Nanobody replacements against a PqqD family protein

The target is a PqqD family protein, or possibly one domain of it, from an uncultured Sphingomonas species: MRISEDTLFARATSLLEAEVDDELVALDVKLGKCFGFNPVATSTWKLLAQTRSFAELRRELMEEYEVNAERCTEELAALLHELVETGLAEQVEAAADAR

The binder is a nanobody, and it starts as: EVQLVESGGGLVQAGDSLRLSCTASGRISSSYSMAWFRQAPGKEREFVSVISLSGGGTDYADSVRGRFSISADSAKNTVYLQMNSLKPEDTAVYYCAVRQYSTGLLRRDADDYDHWGQGTQVTVSS

This is the structural model for those sequences.
Amino acid sequence: MRISEDTLFARATSLLEAEVDDELVALDVKLGKCFGFNPVATSTWKLLAQTRSFAELRRELMEEYEVNAERCTEELAALLHELVETGLAEQVEAAADAR
Amino acid sequence: EVQLVESGGGLVQAGDSLRLSCTASGRISSSYSMAWFRQAPGKEREFVSVISLSGGGTDYADSVRGRFSISADSAKNTVYLQMNSLKPEDTAVYYCAVRQYSTGLLRRDADDYDHWGQGTQVTVSS
């Protein structure tokens, strides 16, 4: 999966989610798998209630958490890659269709 | 290859505390998570707790939340499970597991873990 500043992400549409005692848990009903979210992953998931670019996600997370851009970039990219691989999120094809 | 060594199991009475440790060695990525699972006789292995060594986040099964605490010494690739207010229902073999290349998405499914320890027995008598 290739991620650039303009790459767009959105939540997958086939999920159920719940909060239990202020903790976010996502359930993939097709696979029966349950996932936990740490605080940064929870914030990322909430931002993905709307389609967001990588740059938008990073900017919002850096405002919410006092983290430097280099660390945020690395950790956010890894998280988004995993969210897409697990089927919790989708990469929306942006300008990468040239060719 | 990653190798995991658990220790700290034993026989205790209900209400007692125990502290388990697990040390990982070998080729370990810079971003990994370590988890505890347990298996009682005749039952399936179940998730207990997980900690991310790259982000510090933790998660707990509902049955142990508030009683168990997971922590880590990332310089030593070691995690600890502090088990307080132990109940007979906590009796099980406790297994340490590692998931490499982990993120802030914390996994509760045993199939998502790459390497496993041999287990340490915890027995809680009533």

The site spans a target strand around F35 and G36, the loop at N38 and a helix carrying A78, L79, E82 and L83, with the acidic E23 to one side. The nanobody reaches it mainly through CDR3. Numbering runs sequentially along each chain and follows no antibody scheme.

Every structure and outcome here is computed, and none is measured. Each mutant is made from the working design, meaning the best so far, and is compared with it.

1. Is G55F, in CDR2, good or bad for binding? Result: Good, with a large predicted gain. The glycine has no steady contact with the target. Phenylalanine rests against target E75, and its backbone hydrogen-bonds to target N38. The ring probably helps by covering the nonpolar stem of the glutamate, a surface that glycine leaves bare. The gain comes even though binder R107 now sits near the like-charged target K33. G55F enters the working design.

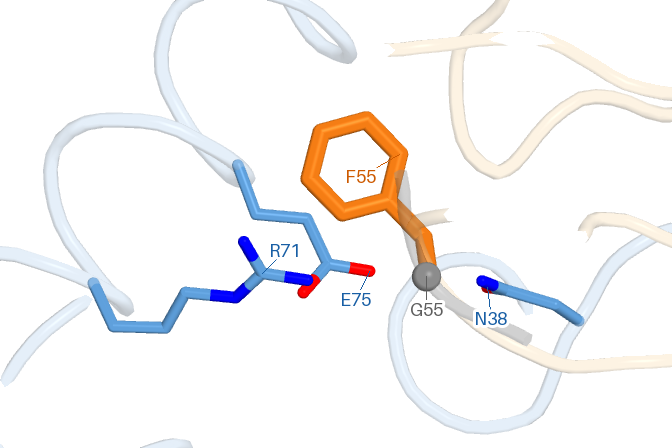
G55F beside target N38, R71 and E75, with the old side chain in gray, the new one in orange and target residues in blue. These views use one predicted model apiece and draw its polar contacts as dashes; the text follows the consensus of the predictions, so the two can differ.

2. Would R99F, in CDR3, count as an affinity-maturing change? Result: No, it is predicted to erode affinity severely. The arginine forms a salt bridge with target E82, which the uncharged phenylalanine only grazes. Binder D109 also loses its salt bridge with target K33, and a new one between binder R65 and target D21 does not appear to compensate. E82 seems to need a positive partner here, and R99 stays.

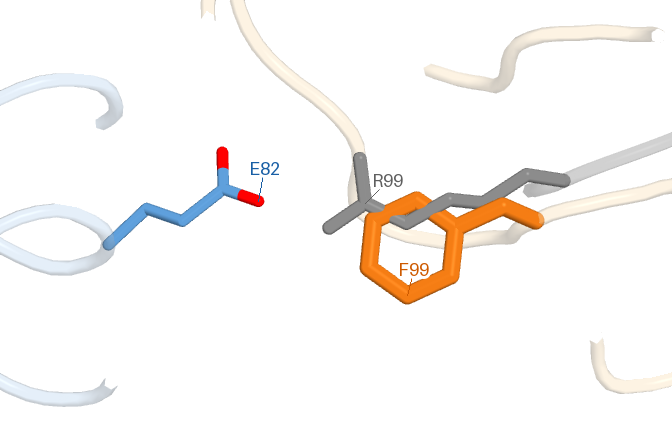
Close-up of R99F with target E82.

3. If we make T103K and R107K together in CDR3, do we lose affinity? Result: Yes, predicted affinity falls sharply. T103 lies against target A78, L79 and E82 and hydrogen-bonds to E82, while R107 leans on target F35 and forms a salt bridge with E82. The mutant cannot be placed reliably on the target. Lysine may be too long for the threonine's spot, or may miss arginine's flat guanidinium group, but the effects cannot be separated. Neither replacement is kept.

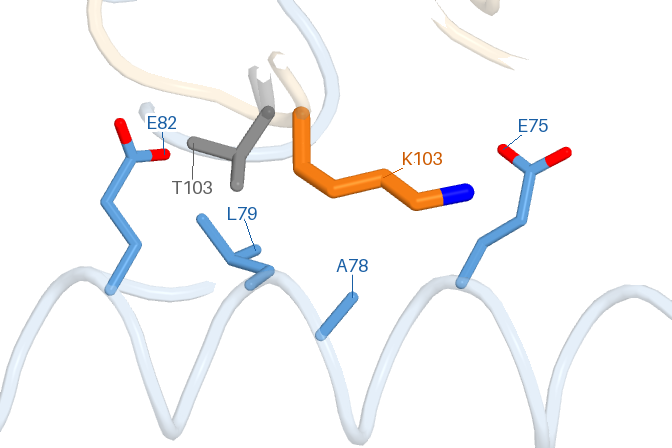
Close-up of T103K with target E75, A78, L79 and E82.

4. How do R99K and L106P, both in CDR3, affect binding? Result: Very negatively, according to the prediction. In the working design, R99 pairs with target E82, and L106 lies against target G36 with a hydrogen bond between their backbones. The mutant has no dependable binding arrangement. Proline lacks a backbone NH and could disrupt that pairing, while lysine keeps the charge but has a shorter reach. Either could be responsible, and both are dropped.

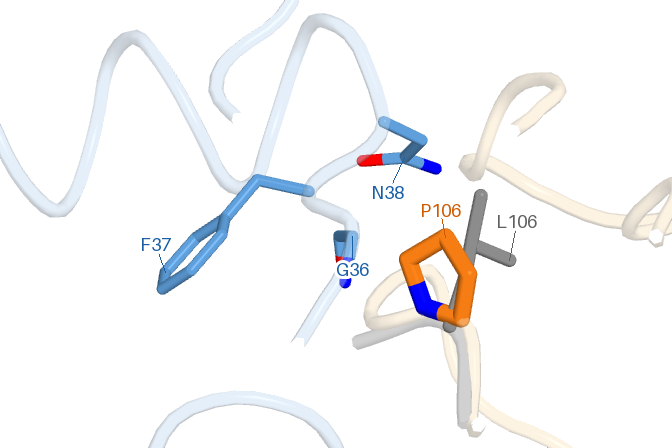
L106P laid onto the earlier design's pose, with target G36, F37 and N38.

5. True or false: F55R, in CDR2, would favor binding. Result: False; it is predicted to disfavor binding strongly. Arginine keeps the backbone hydrogen bond to target N38 and the contact with target E75, and even adds a salt bridge to E75. The contacts alone therefore do not explain the loss. An exposed ion pair may be worth less than the surface that a rigid aromatic ring covers. F55 remains.

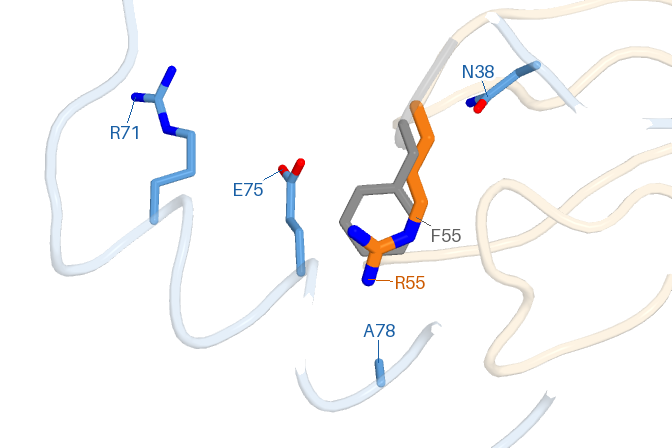
Close-up of F55R with target N38, R71, E75 and A78.

6. Is L106H, in CDR3, good or bad for binding? Result: Bad, by a wide predicted margin. Like leucine, histidine sits against target G36 and bonds to its backbone. Farther off, binder R65 loses contact with target V20, and binder D109 loses its salt bridge with target K33. A polar ring may fit less well here and shift the nanobody, though the local contacts show no cause. The leucine is retained.

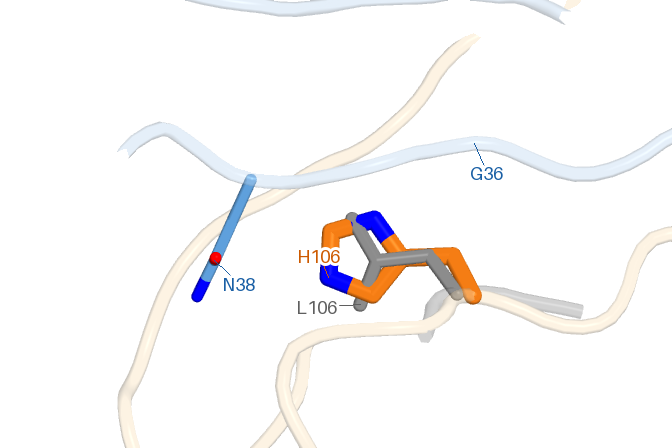
Close-up of L106H with target G36 and N38.

7. Would T58H, in CDR2, mature affinity? Result: No, predicted affinity stays about flat. Threonine just brushes target E23, whereas histidine makes a hydrogen bond to it. A bond at the edge of an interface competes with water, which may be why this one brings no clear benefit. The working design keeps T58.

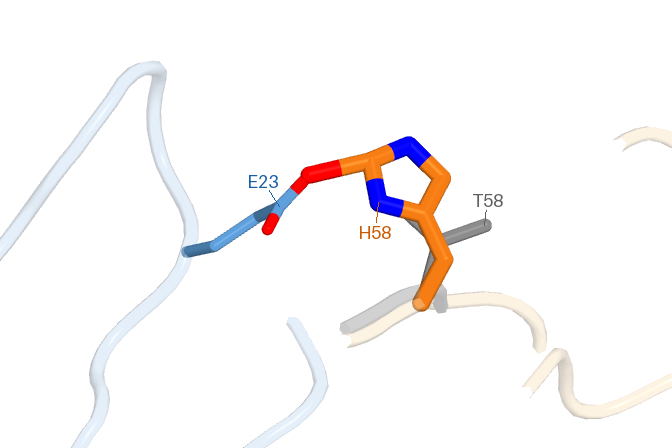
Close-up of T58H with target E23.

8. If we make S54G in CDR2 and L106I in CDR3, do we lose affinity? Result: Yes, the modelled drop is large. The backbone of S54 hydrogen-bonds to target R71, and L106 pairs with target G36, but the mutant's position on the target is too uncertain to read contacts from. Glycine could loosen CDR2, and isoleucine, which branches close to the backbone, could crowd the pairing. The test cannot tell these apart, and neither is carried forward.

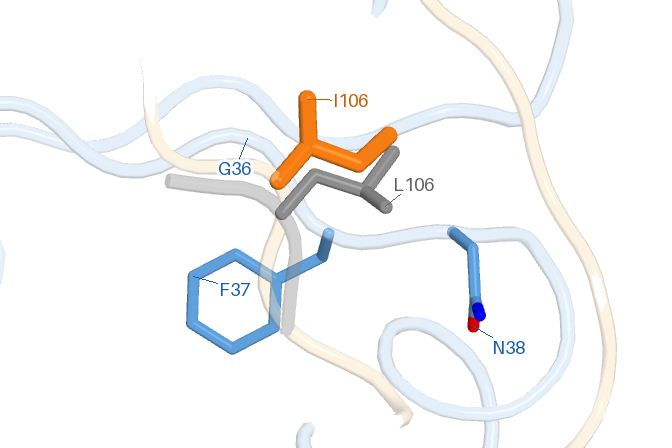
Close-up of L106I with target G36, F37 and N38.

9. What is the impact of L105D, in CDR3, on binding? Result: Strongly negative, as predicted. The leucine nestles among target F35, F37, E82, L83 and L88, a mostly hydrophobic pocket between strand and helix. With aspartate, no trustworthy complex emerges. Burying a charge there is likely to be costly, especially next to the negative E82. L105 stays.

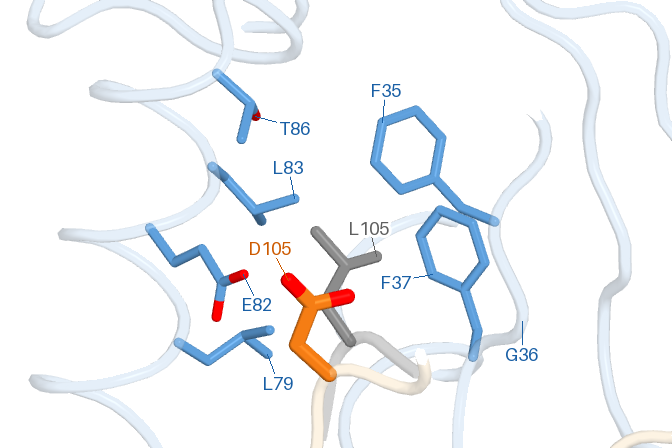
L105D laid onto the earlier design's pose, with target F35, F37, L79, E82 and L83 among the residues drawn.

10. True or false: L105R, at the same position, would favor binding. Result: False; it is expected to disfavor binding greatly. Arginine could in principle pair with target E82, but it gives up leucine's fit against the pocket's phenylalanines and leucines, and again no reliable arrangement is found. Since both charges fare poorly, the pocket appears to need a nonpolar occupant. The working design is unchanged.

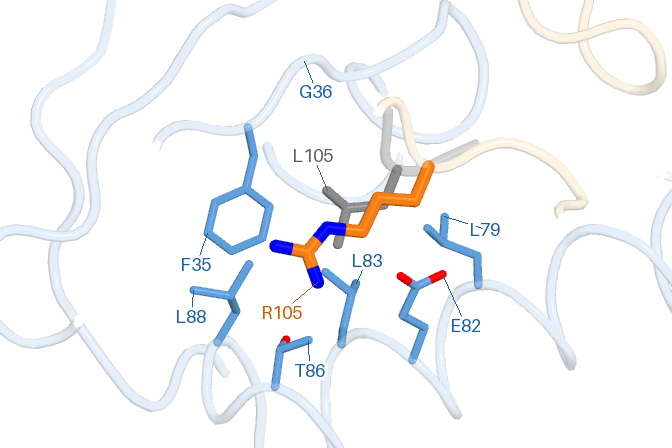
L105R laid onto the earlier design's pose, with target F35, L79, E82, L83 and L88 among the residues drawn.

11. Are D59G in CDR2 and Y101R in CDR3 together good or bad for binding? Result: Good, with a clear predicted gain. D59 only skims target V25, F35 and G36, and the glycine only skims target E23. Position 101 has no steady contact before or after. The new bonds form elsewhere: the backbone of binder Y60 hydrogen-bonds to E23, and binder R65 and R108 form salt bridges with it. Removing a negative charge near E23 may let these groups approach, but neither replacement is tested alone. Both join the working design.

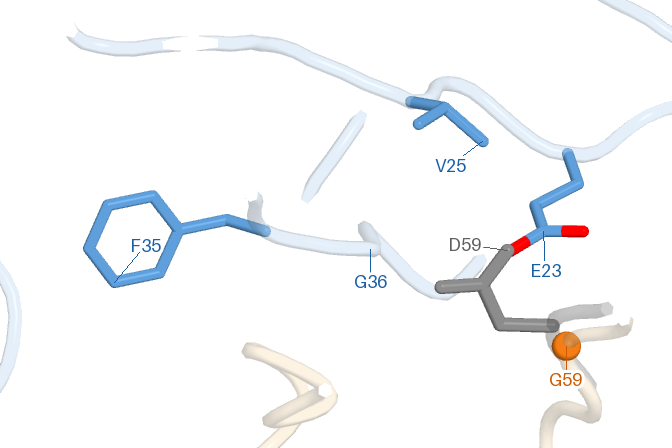
Close-up of D59G with target E23, V25, F35 and G36.

12. Is G57L, in CDR2, an affinity-maturing change? Result: No, it erodes predicted affinity badly. The glycine makes only glancing contact with target N38 and P39, yet the leucine mutant cannot be positioned with confidence. There may be no room for a side chain, or the loop may need a backbone shape that glycine adopts easily. G57 is retained.

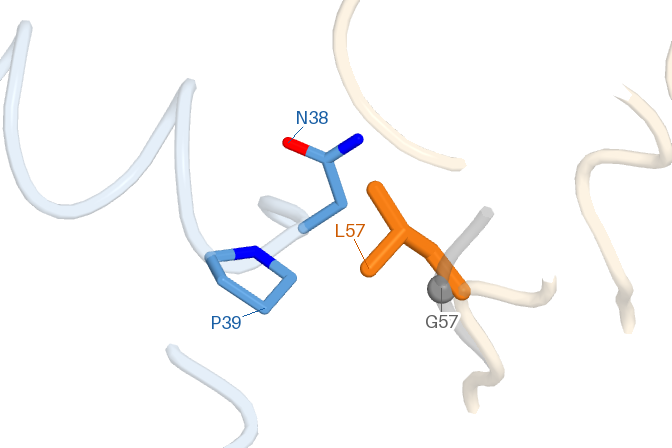
G57L laid onto the earlier design's pose, with target N38 and P39.

13. If we make S30A in CDR1 and R108L in CDR3, do we lose affinity? Result: Yes, the computed loss is large. Position 30 has no steady target contact in either form. R108 forms a salt bridge with target E23 and rests on target V25 and C34, while leucine touches C34 and F35 and cannot pair with the acid. Binder Y60 also loses its bond to E23, although binder L106 gains contact with target F37. The weakened hold on E23 is the likelier cause, but S30A cannot be excluded. Neither is kept.

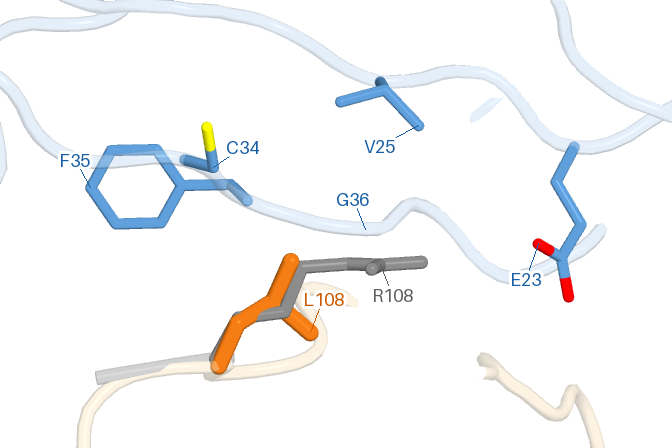
Close-up of R108L with target E23, V25, C34, F35 and G36.

14. How does L106Y, in CDR3, affect binding? Result: Negatively, with a plain predicted loss. Tyrosine preserves leucine's backbone bond and contact with target G36 and extends onto target F37 and N38. The wider contact does not account for the decline. As with histidine, a ring may suit this spot less well than leucine does. L106 stays.

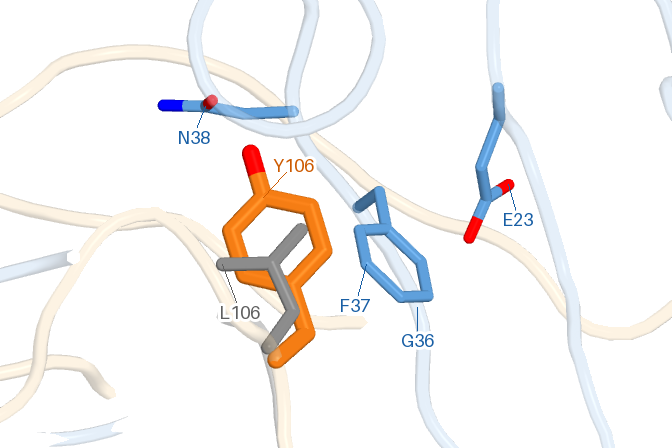
Close-up of L106Y with target E23, G36, F37 and N38.

15. True or false: G104Y, in CDR3, would favor binding. Result: False; the prediction goes heavily against it. Tyrosine keeps the glycine's backbone bond with target N38, lies against target A78 and L79, and adds hydrogen bonds to target E82 and the backbone of target E75. Binder L105 gains contacts too. However, the binder loses the R99 salt bridge to E82, the F55 contact with E75 and the G56 bond to N38. The bulky ring seems to displace more valuable interactions than it makes, and G104 remains.

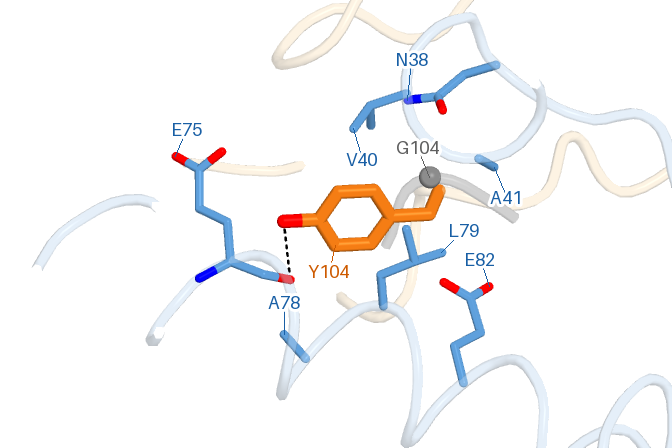
Close-up of G104Y with target N38, E75, A78, L79 and E82 among the residues drawn.

16. Is R99I, in CDR3, good or bad for binding? Result: Bad, with a steep predicted decline. Isoleucine gives up the salt bridge with target E82 and has no steady contact of its own. Binder residues 104 to 106 pick up contacts, but binder F55 and G56 lose their backbone bonds to target N38, and binder T103 leaves target L79. Together with R99F, this suggests that a hydrophobic side chain cannot stand in for the ion pair. R99 is kept.

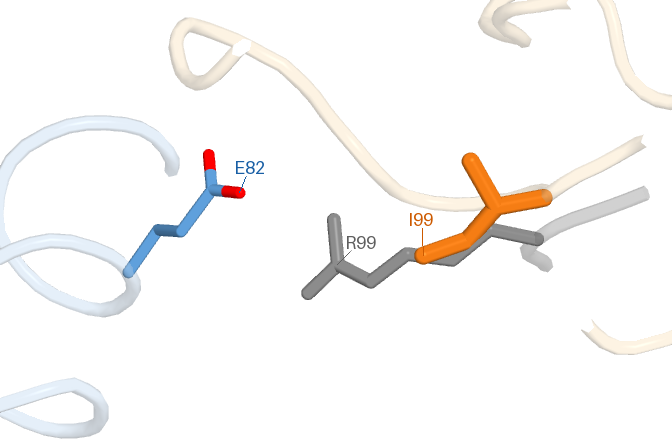
Close-up of R99I with target E82.

17. Would S102D, in CDR3, mature affinity? Result: Yes, predicted affinity clearly rises. Serine has no steady contact, and aspartate only just reaches target A78, so the effect looks indirect. Binder R101 now rests on target E82 and forms a salt bridge with target E85, while binder F55 gains contact with A78. The F55 bond to target N38 and the binder T103 contact with target L79 are lost. The aspartate may shape the loop so that the neighboring arginine faces the acidic helix. S102D enters the working design.

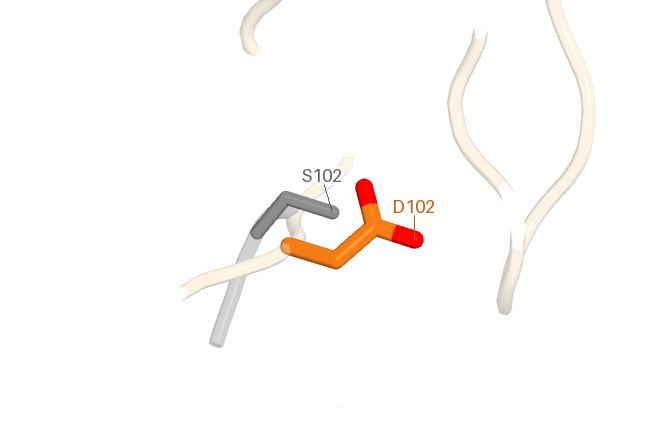
Close-up of S102D, with no target residue near enough to be drawn.

18. If we make L106F in CDR3, do we lose affinity? Result: Yes, modelled affinity plainly falls. Phenylalanine keeps the pairing with target G36 and spreads onto target F37 and N38, just as tyrosine does. The contacts again leave the loss unexplained, but the similar outcome without a hydroxyl points to the ring's size or shape. The leucine stays.

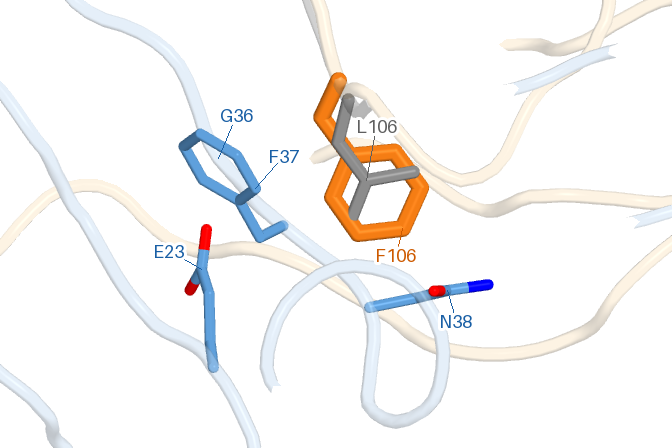
Close-up of L106F with target E23, G36, F37 and N38.

19. What is the impact of T103I, in CDR3, on binding? Result: Strongly negative in the prediction. Threonine touches target A78 and E82 and hydrogen-bonds to E82 through its side chain. Isoleucine lacks that hydroxyl, adds contact with target L79, and bonds through its backbone to target N38 and E82. The backbones of binder G104 and L105 also engage E82, but binder R99 loses its salt bridge and binder D102 comes close to the like-charged E82. Binder F55 and G56 lose their contacts with A78 and N38, respectively. The small, polar threonine probably keeps this region in order, and it is retained.

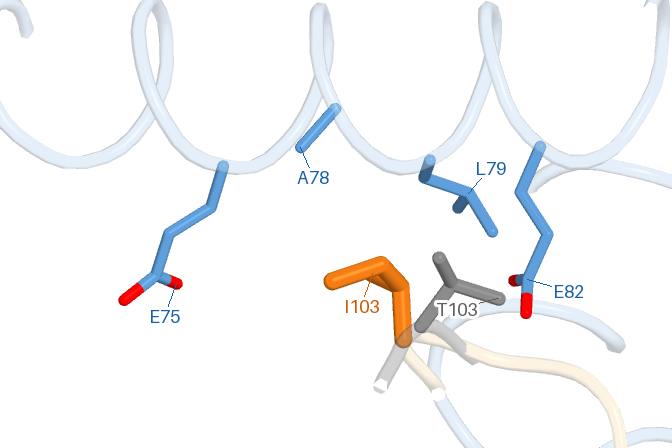
Close-up of T103I with target E75, A78, L79 and E82.

The best design overall carries G55F, D59G, Y101R and S102D. It is predicted to bind far better than the starting nanobody, and its interface is modelled with confidence. Its sequence is: EVQLVESGGGLVQAGDSLRLSCTASGRISSSYSMAWFRQAPGKEREFVSVISLSFGGTGYADSVRGRFSISADSAKNTVYLQMNSLKPEDTAVYYCAVRQRDTGLLRRDADDYDHWGQGTQVTVSS

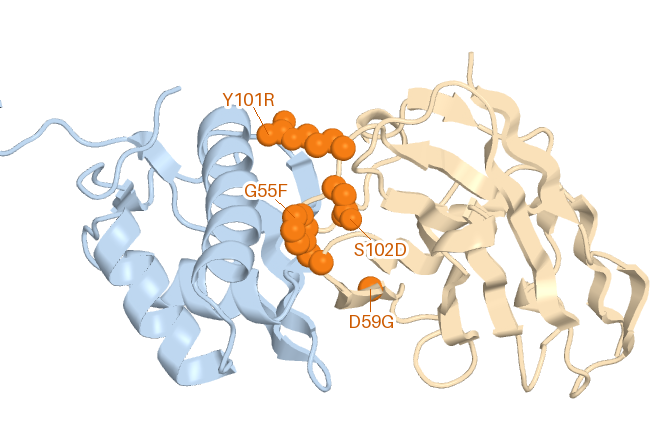
The whole final complex, with the target in pale blue, the binder in pale orange and the side chains that differ from the start as orange spheres.

For this target, the predictions favor a nonpolar core surrounded by charge pairs. Binder L105 fills the pocket formed by target F35, F37, L83 and L88. On either side of it, binder G104 and L106 pair backbone to backbone with target N38 and G36, and glycine and leucine fare best among the residues tried there. In CDR2, an aromatic ring at 55 covers target E75 and A78, with glycine preferred at 57.

The target's acids call for positive or hydrogen-bonding partners. Target E82 takes binder R99, R107 and the hydroxyl of T103, while target E85 takes binder R101, apparently helped by D102. Target E23 takes binder R65, R108 and the backbone of Y60, in a design with no acid at 59. The basic target K33 is met by binder D109 and D112.

The predictions disfavor a charge at binder position 105, rings at 106, bulk at 57, 103 or 104, arginine at 55 and hydrophobic replacements at 99. Extra contacts alone are a poor guide, since several mutants gain them and still lose predicted affinity, particularly when the salt bridge between binder R99 and target E82 is broken.